# Minibinder mutations against a CMP/dCMP-type deaminase domain

The target is a CMP/dCMP-type deaminase domain-containing protein from Rhabditida.

Target sequence: MSEELQEDDRIFLEQAFTLAEEALNQDEVPVGCVFVVDGQEIGRGRNRVNETGDPTRHAEMVAVTEIWNKYGEESNNLFKKSVLYVSLEPCIMCSSAMYQLGIRKMVYGAENPRFGGVRSVGSAEKYREENNIEIVAGVWAERSVGMLKAFYEKQNPFAPPEKRKTKTPKSEIK

Starting binder: NKTKEEKRDEILKKLLEDAGDNLEHRTAAYYIYFIIAKIKGYDEEDVKKELEEKIEELKEKWKKRYMQ

Predicted starting complex, target first:
């Protein structure tokens, strides 16, 4: 009896959390994700903002870009069948992307009350006529929160060293 | 009832509405629009350079804001 979280969901969400831990070890905001179609991973990502110097390289969009590069035109249909596993509730912008891509299901870890786009500060209501994503929220939330706390206690990767008070706090929560 | 161009333009409109005045989110909106348009098969070749230039312009404004 695992109707809220099936065994496949647990396996792939664990992989998303492992990617988040990799991000933490690379001084990135600790968010990781995988996209899965019919029990097979089609792409993955972790936050790569500091690595690339590009504030748009959030885990979800890193994965989306990888899938496009791998599958080209077929990626549109793959996204419509896909389940997203992600360690943190997607931000407003990534949530908007998921609804516009029309993914089938989303399983996420901690809620993101300041920037979360699924049910925190954003809402699915504006997309409901076009898309209806199945949501499983709050899985292993303490693990996700723990990594976020560890990240913010270490450093702020967007601020110049002498200008830490001008840090880039909005990208920290992704 | 909507043309392909109108559907494409609505993607960006919704992304910018979600981004609001946040410079990082607005930068993300143009990037996300570009990749989603490609995935959905909308023809973006004529405006690709303009989108990339807009993205870079917003990134420069973002850098200036955080350097103050």
């Amino acid at each position: 009896m695992s109707e809220e979280l099936q065994e496949d969901d647990r396996i792939f969400l664990e992989q998303a959390f492992t990617l988040a831990e990799e991000a933490l070890n690379q001084d990135e905001v600790p968010v990781g994700c995988v996209f899965v179609v019919d029990g097979q991973e089609i792409g993955r990502g972790r936050n790569r903002v500091n690595e690339t110097g590009d504030p748009t390289r959030h885990a979800e969009m890193v994965a989306v870009t990888e899938i496009w590069n791998k599958y080209g035109e077929e990626s549109n249909n793959l996204f419509k069948k896909s389940v997203l596993y992600v360690s943190l509730e997607p931000c407003i912008m990534c949530s908007s992307a998921m609804y516009q891509l029309g993914i089938r299901k989303m399983v996420y870890g901690a809620e993101n009350p300041r920037f979360g786009g699924v049910r925190s500060v954003g809402s699915a209501e504006k997309y409901r006529e076009e898309n209806n994503i199945e949501i499983v929220a709050g899985v292993w939330a303490e693990r996700s929160v723990g990594m976020l706390k560890a990240f913010y206690e270490k450093q702020n990767p967007f601020a110049p060293p002498e200008k830490r008070k001008t840090k880039t706090p909005k990208s920290e929560i992704k | 009832n909507k043309t392909k161009e109108e559907k494409r333009d609505e993607i960006l409109k919704k992304l910018l509405e979600d981004a609001g005045d946040n410079l990082e989110h607005r930068t993300a909106a143009y990037y996300i629009y570009f990749i989603i348009a490609k995935i959905k098969g909308y023809d973006e070749e004529d405006v690709k350079k303009e989108l990339e230039e807009k993205i870079e312009e917003l990134k420069e404004k973002w850098k200036k804001r955080y350097m103050q």

Every structure and binding outcome described here is a computational prediction, not a measurement.

## A19R and I39L

This pair gives a large predicted loss against the starting design, which remains the running best. Originally, binder Ala19 in helix 1 touches target Met93, and Ile39 in helix 2 sits against target Trp68, Asn76, Phe79 and Leu101. The variant cannot be placed reliably. Arginine may crowd Met93, or leucine's different branching may fit poorly.

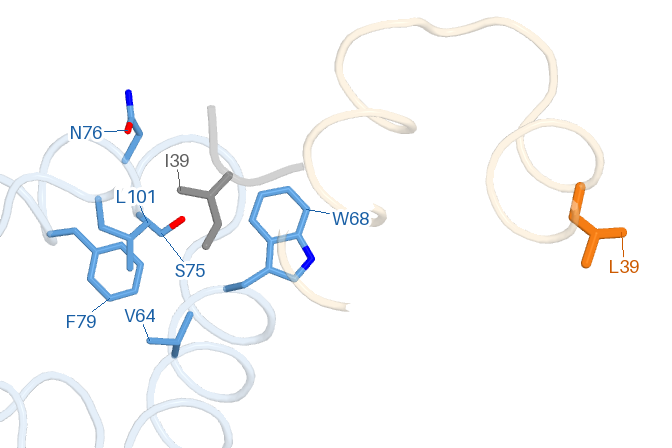
I39L overlaid on the earlier pose near target Trp68, Phe79 and Leu101, with the old side chain gray, the new one orange and target residues blue. Only one of the repeated predictions is pictured each time, with dashes for its possible hydrogen bonds; only those that persist from model to model count as bonds in the text.

## I39M and K59L

Computed binding goes down sharply, and both mutations are dropped. No dependable binding mode emerges. Flexible methionine replaces the binder's compact Ile39, while leucine cannot keep the salt bridge from Lys59, in helix 3, to target Asp54. Either change could be responsible.

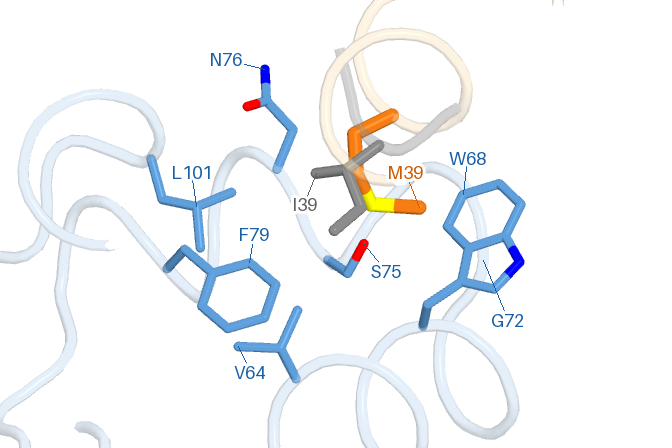
I39M overlaid on the earlier pose beside target Trp68, Asn76, Phe79 and Leu101.

## E24M and I32E

The modelled interface deteriorates badly, so the starting design stays. In binder helix 2, Glu24 originally touches target Pro55 and hydrogen-bonds to the backbone of Ser171, while Ile32 rests on target Met61, Met93 and Ala97. The variant's placement is uncertain, but burying a charge in that nonpolar patch is probably costly, and methionine gives up glutamate's hydrogen bonding.

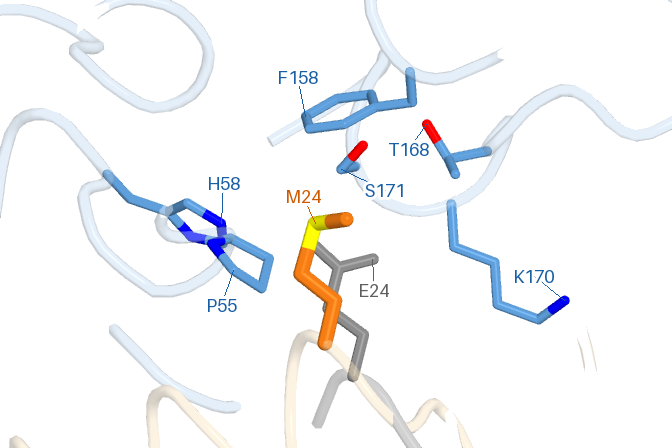
E24M overlaid on the earlier pose near target Pro55 and Ser171.

## I39L and K59E

These mutations are expected to reduce affinity and are not kept. Binder Leu39 still reaches target Trp68 and Phe79, but not Asn76 or Leu101, and Glu59 loses the salt bridge to target Asp54. Elsewhere, binder Ile11 leaves target Gln100, and binder Tyr31 leaves target Met61 and Thr65. Poorer shape fit and the reversed charge may both contribute.

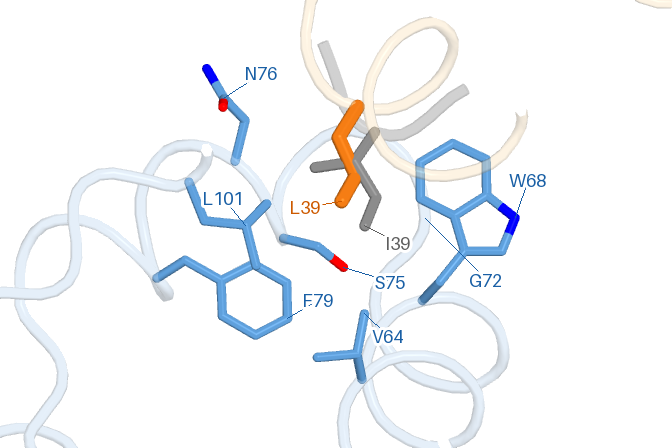
I39L among target Trp68, Asn76, Phe79 and Leu101.

## I39M and W62Y

A large predicted loss follows, leaving the running best unchanged. Binder Trp62, in helix 3, originally lies against target Pro55, and tyrosine offers a smaller ring to cover it. There is no trustworthy pose to inspect. Both variants carrying Met39 fare badly, which casts suspicion on it without isolating it.

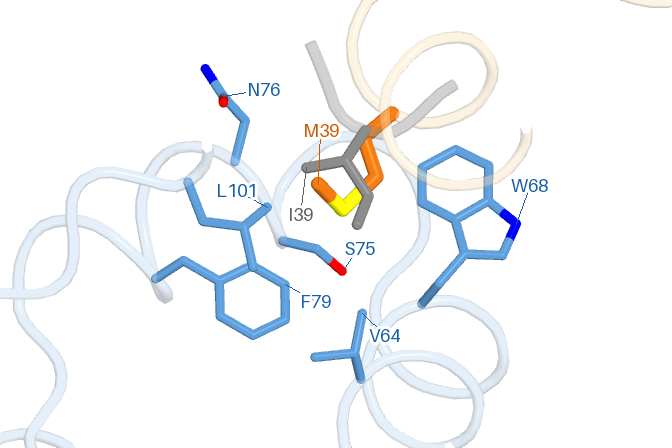
I39M beside target Trp68, Phe79 and Leu101.

## A19S and A29V

Computed binding falls steeply, and the pair is discarded. Binder Ala19 contacts target Met93, which Ala29 in helix 2 only grazes. The variant has no well-defined position on the target. Serine adds polarity and valine adds bulk, so these alanines may mark a tight, nonpolar space. Both replacements also favor helices less than alanine does.

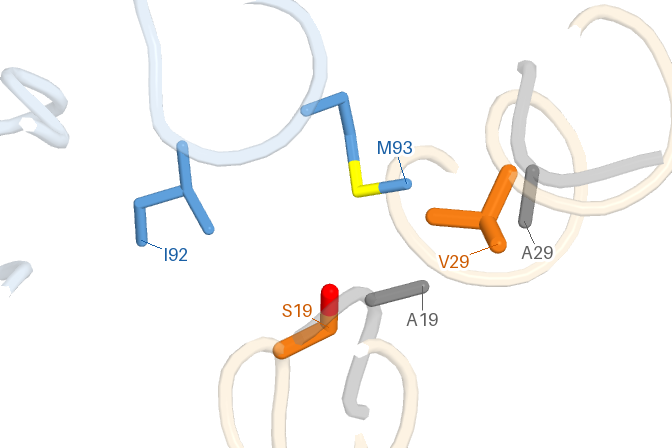
A19S and A29V overlaid on the earlier pose near target Ile92 and Met93.

## D18L and H25F

The modelled interface improves, and this variant becomes the running best. In helix 1, binder Asp18 touches target Ile92, hydrogen-bonds to Ser96 and Tyr127, and pairs with Lys126. Leu18 trades these interactions for packing against Lys126 and Tyr127.

In helix 2, binder His25 touches only target Met93, whereas Phe25 also reaches Ile92, Phe115 and Ile173. Binder Thr27 newly meets target Pro55, and binder Ile35 meets target Val64. Wider nonpolar burial plausibly outweighs the lost polar bonds, though the mutations share the credit.

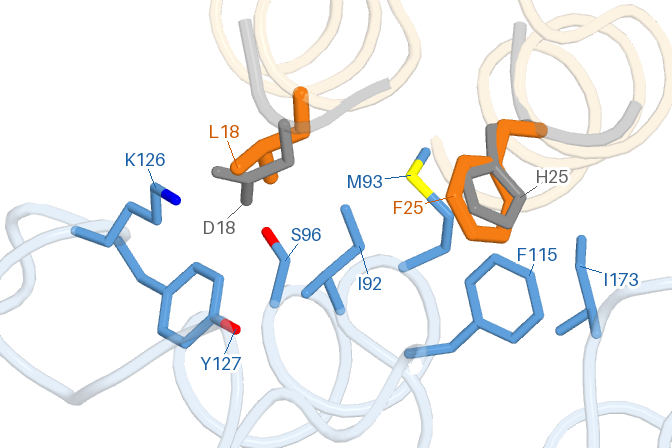
D18L and H25F with target Ile92, Met93, Phe115, Lys126, Tyr127 and Ile173.

## L12K and A28V

This pair brings a predicted gain and joins the running best. Binder position 12, in helix 1, has no lasting target contact as leucine or lysine. In helix 2, Val28 rests on target Met93 just as Ala28 does. Its extra methyl groups may fill that space better, but the unchanged partners do not establish a cause.

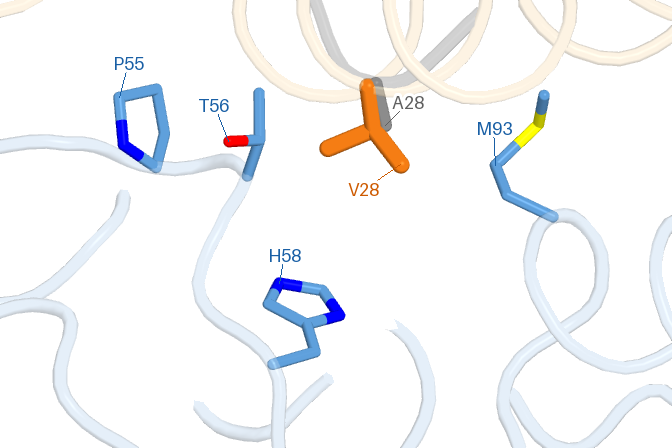
A28V near target Pro55, Thr56, His58 and Met93.

## N22S and K61E

Computed binding is essentially unchanged, and the variant is set aside. Binder Asn22, in a loop, makes no steady contact, and Ser22 merely brushes target Glu172. Position 61 in binder helix 3 stays clear of the target with either charge, consistent with the flat result.

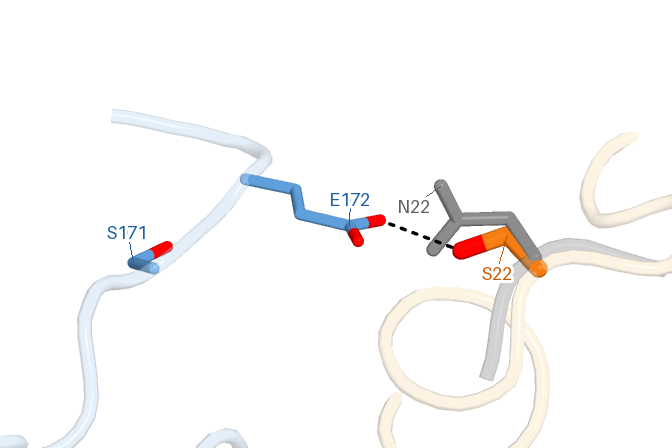
N22S near target Ser171 and Glu172.

## N22S and D43L

Together these are expected to enhance affinity, and both are carried forward. Binder Ser22 again only skims target Glu172, and loop position 43 has no persistent contact as aspartate or leucine. Binder Phe25 even loses target Met93, and binder Tyr31 loses target Met61. The contacts do not explain the gain. Comparison with the preceding variant hints at D43L, although K61E could have masked a benefit from N22S.

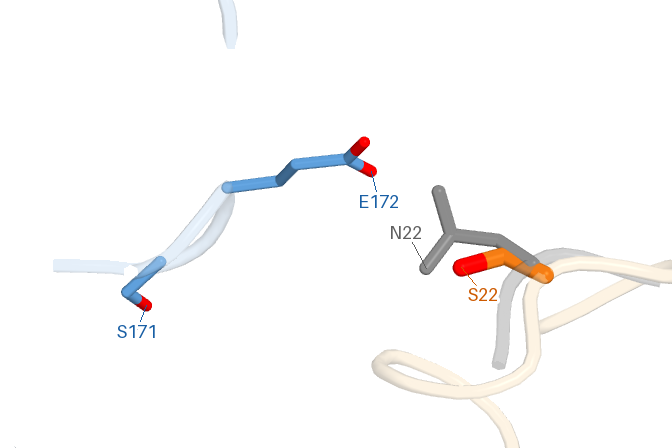
N22S alongside target Ser171 and Glu172.

## E17Q and K63F

The modelled interface holds about level, so the running best stands. In helix 1, binder Glu17 forms a salt bridge with target Arg128, which neutral Gln17 hardly reaches. In helix 3, Phe63 settles on target Gly53, where Lys63 makes only glancing contact. Binder Tyr66 gains target Pro169, while binder Glu24 loses its packing on target Ser171. These changes may offset one another.

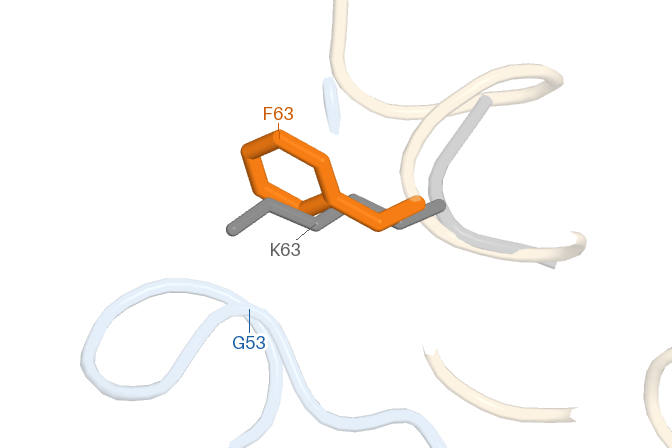
K63F next to target Gly53.

## I11L and K59E

Computed binding drops a long way, and neither mutation is kept. Binder Leu11, in helix 1, makes fuller contact with target Gln100 than Ile11 does. However, Glu59 puts a negative charge beside target Asp54, where Lys59 offers packing and a salt bridge. The bridge from binder Glu17 to target Arg128 also disappears. Repulsion is a likely contributor, and every variant that replaces Lys59 shows a predicted loss.

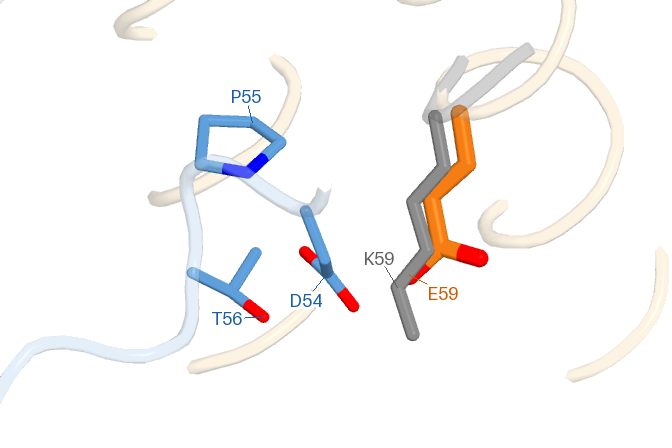
K59E beside target Asp54, Pro55 and Thr56.

## E17H and L18Q

No clear change in affinity is predicted, and the pair is not adopted. Binder His17 gives up the salt bridge to target Arg128. Gln18 keeps leucine's contact with target Tyr127 but not with Lys126, while binder Phe25 regains target Met93. This edge of the interface appears to tolerate polar side chains, and the Arg128 bridge seems dispensable.

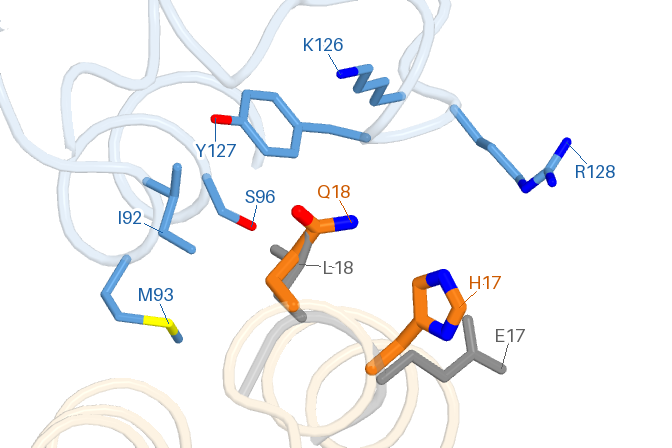
L18Q and E17H near target Lys126, Tyr127 and Arg128.

## A29R and I39V

The predicted loss is large, and the running best is retained. The variant finds no convincing pose. Arginine may be too big for binder position 29, at the fringe of target Met93. Valine is shorter than Ile39 and may underfill the site formed by target Trp68, Asn76, Phe79 and Leu101.

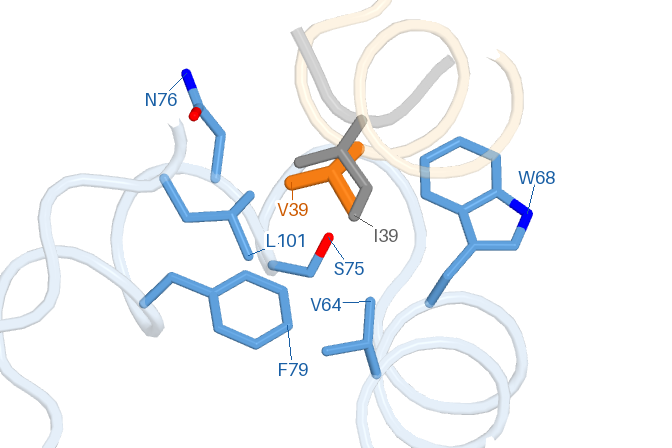
I39V overlaid on the earlier pose among target Trp68, Asn76, Phe79 and Leu101.

## I11H and L18W

The modelled interface deteriorates markedly, and the mutations are dropped. Binder His11 hydrogen-bonds to target Ser96 and lies against Gln100. Trp18 keeps target Tyr127 and exchanges Lys126 for Ile92, while binder Tyr31 recovers target Met61. However, binder Lys14 and Glu17 lose their salt bridges to target Glu129 and Arg128, and binder Glu24 loses a hydrogen bond to target Ser171. The new rings may shift helix 1 enough to disturb these neighboring contacts.

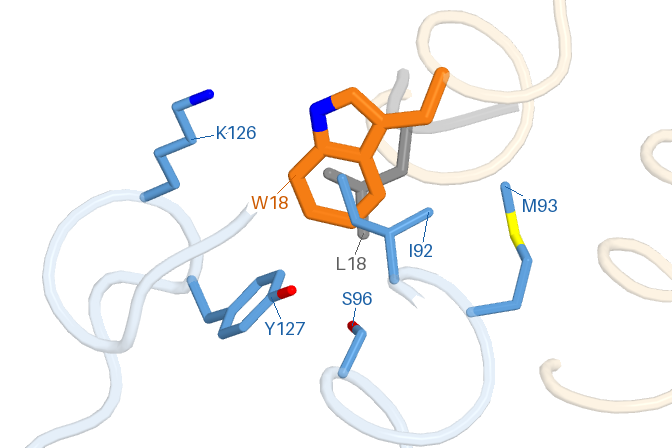
L18W near target Ile92, Lys126 and Tyr127.

## The resulting design

The overall best design carries L12K, D18L, N22S, H25F, A28V and D43L. Its interface is confidently modelled, with a large predicted gain over the start.

Final binder: NKTKEEKRDEIKKKLLELAGDSLEFRTVAYYIYFIIAKIKGYLEEDVKKELEEKIEELKEKWKKRYMQ

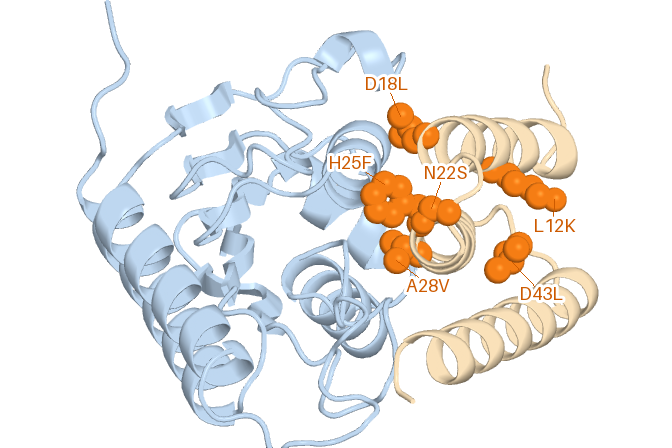
The final complex, with the target pale blue, the binder pale orange and the changed side chains as orange spheres.

## What this target wants

The predictions favor a nonpolar face on binder helix 2. Phe25 covers target Ile92, Phe115 and Ile173. Val28 and Ile32 meet target Met93, as do Leu15 and Ala19 from helix 1. Binder Ile35, Ile36 and Ile39 extend this face across target Val64, Trp68, Phe79, Ala97 and Leu101. Toward the edges, binder Leu18 lies on target Lys126 and Tyr127, though glutamine appears tolerated, and binder Trp62 covers target Pro55.

Among polar contacts, the models favor a positive charge at binder position 59, opposite target Asp54. The best design also keeps hydrogen bonds from binder Glu24, Tyr31 and Lys40 to target Ser171, Thr65 and the Gln100 backbone, respectively.

Since mutations are always paired, the cautions are inferences. The predictions favor keeping isoleucine at binder position 39 over leucine, methionine or valine, and alanine at 19 and 29. They disfavor a charge at 32, an acid at 59, and bulky rings at 11 and 18 together.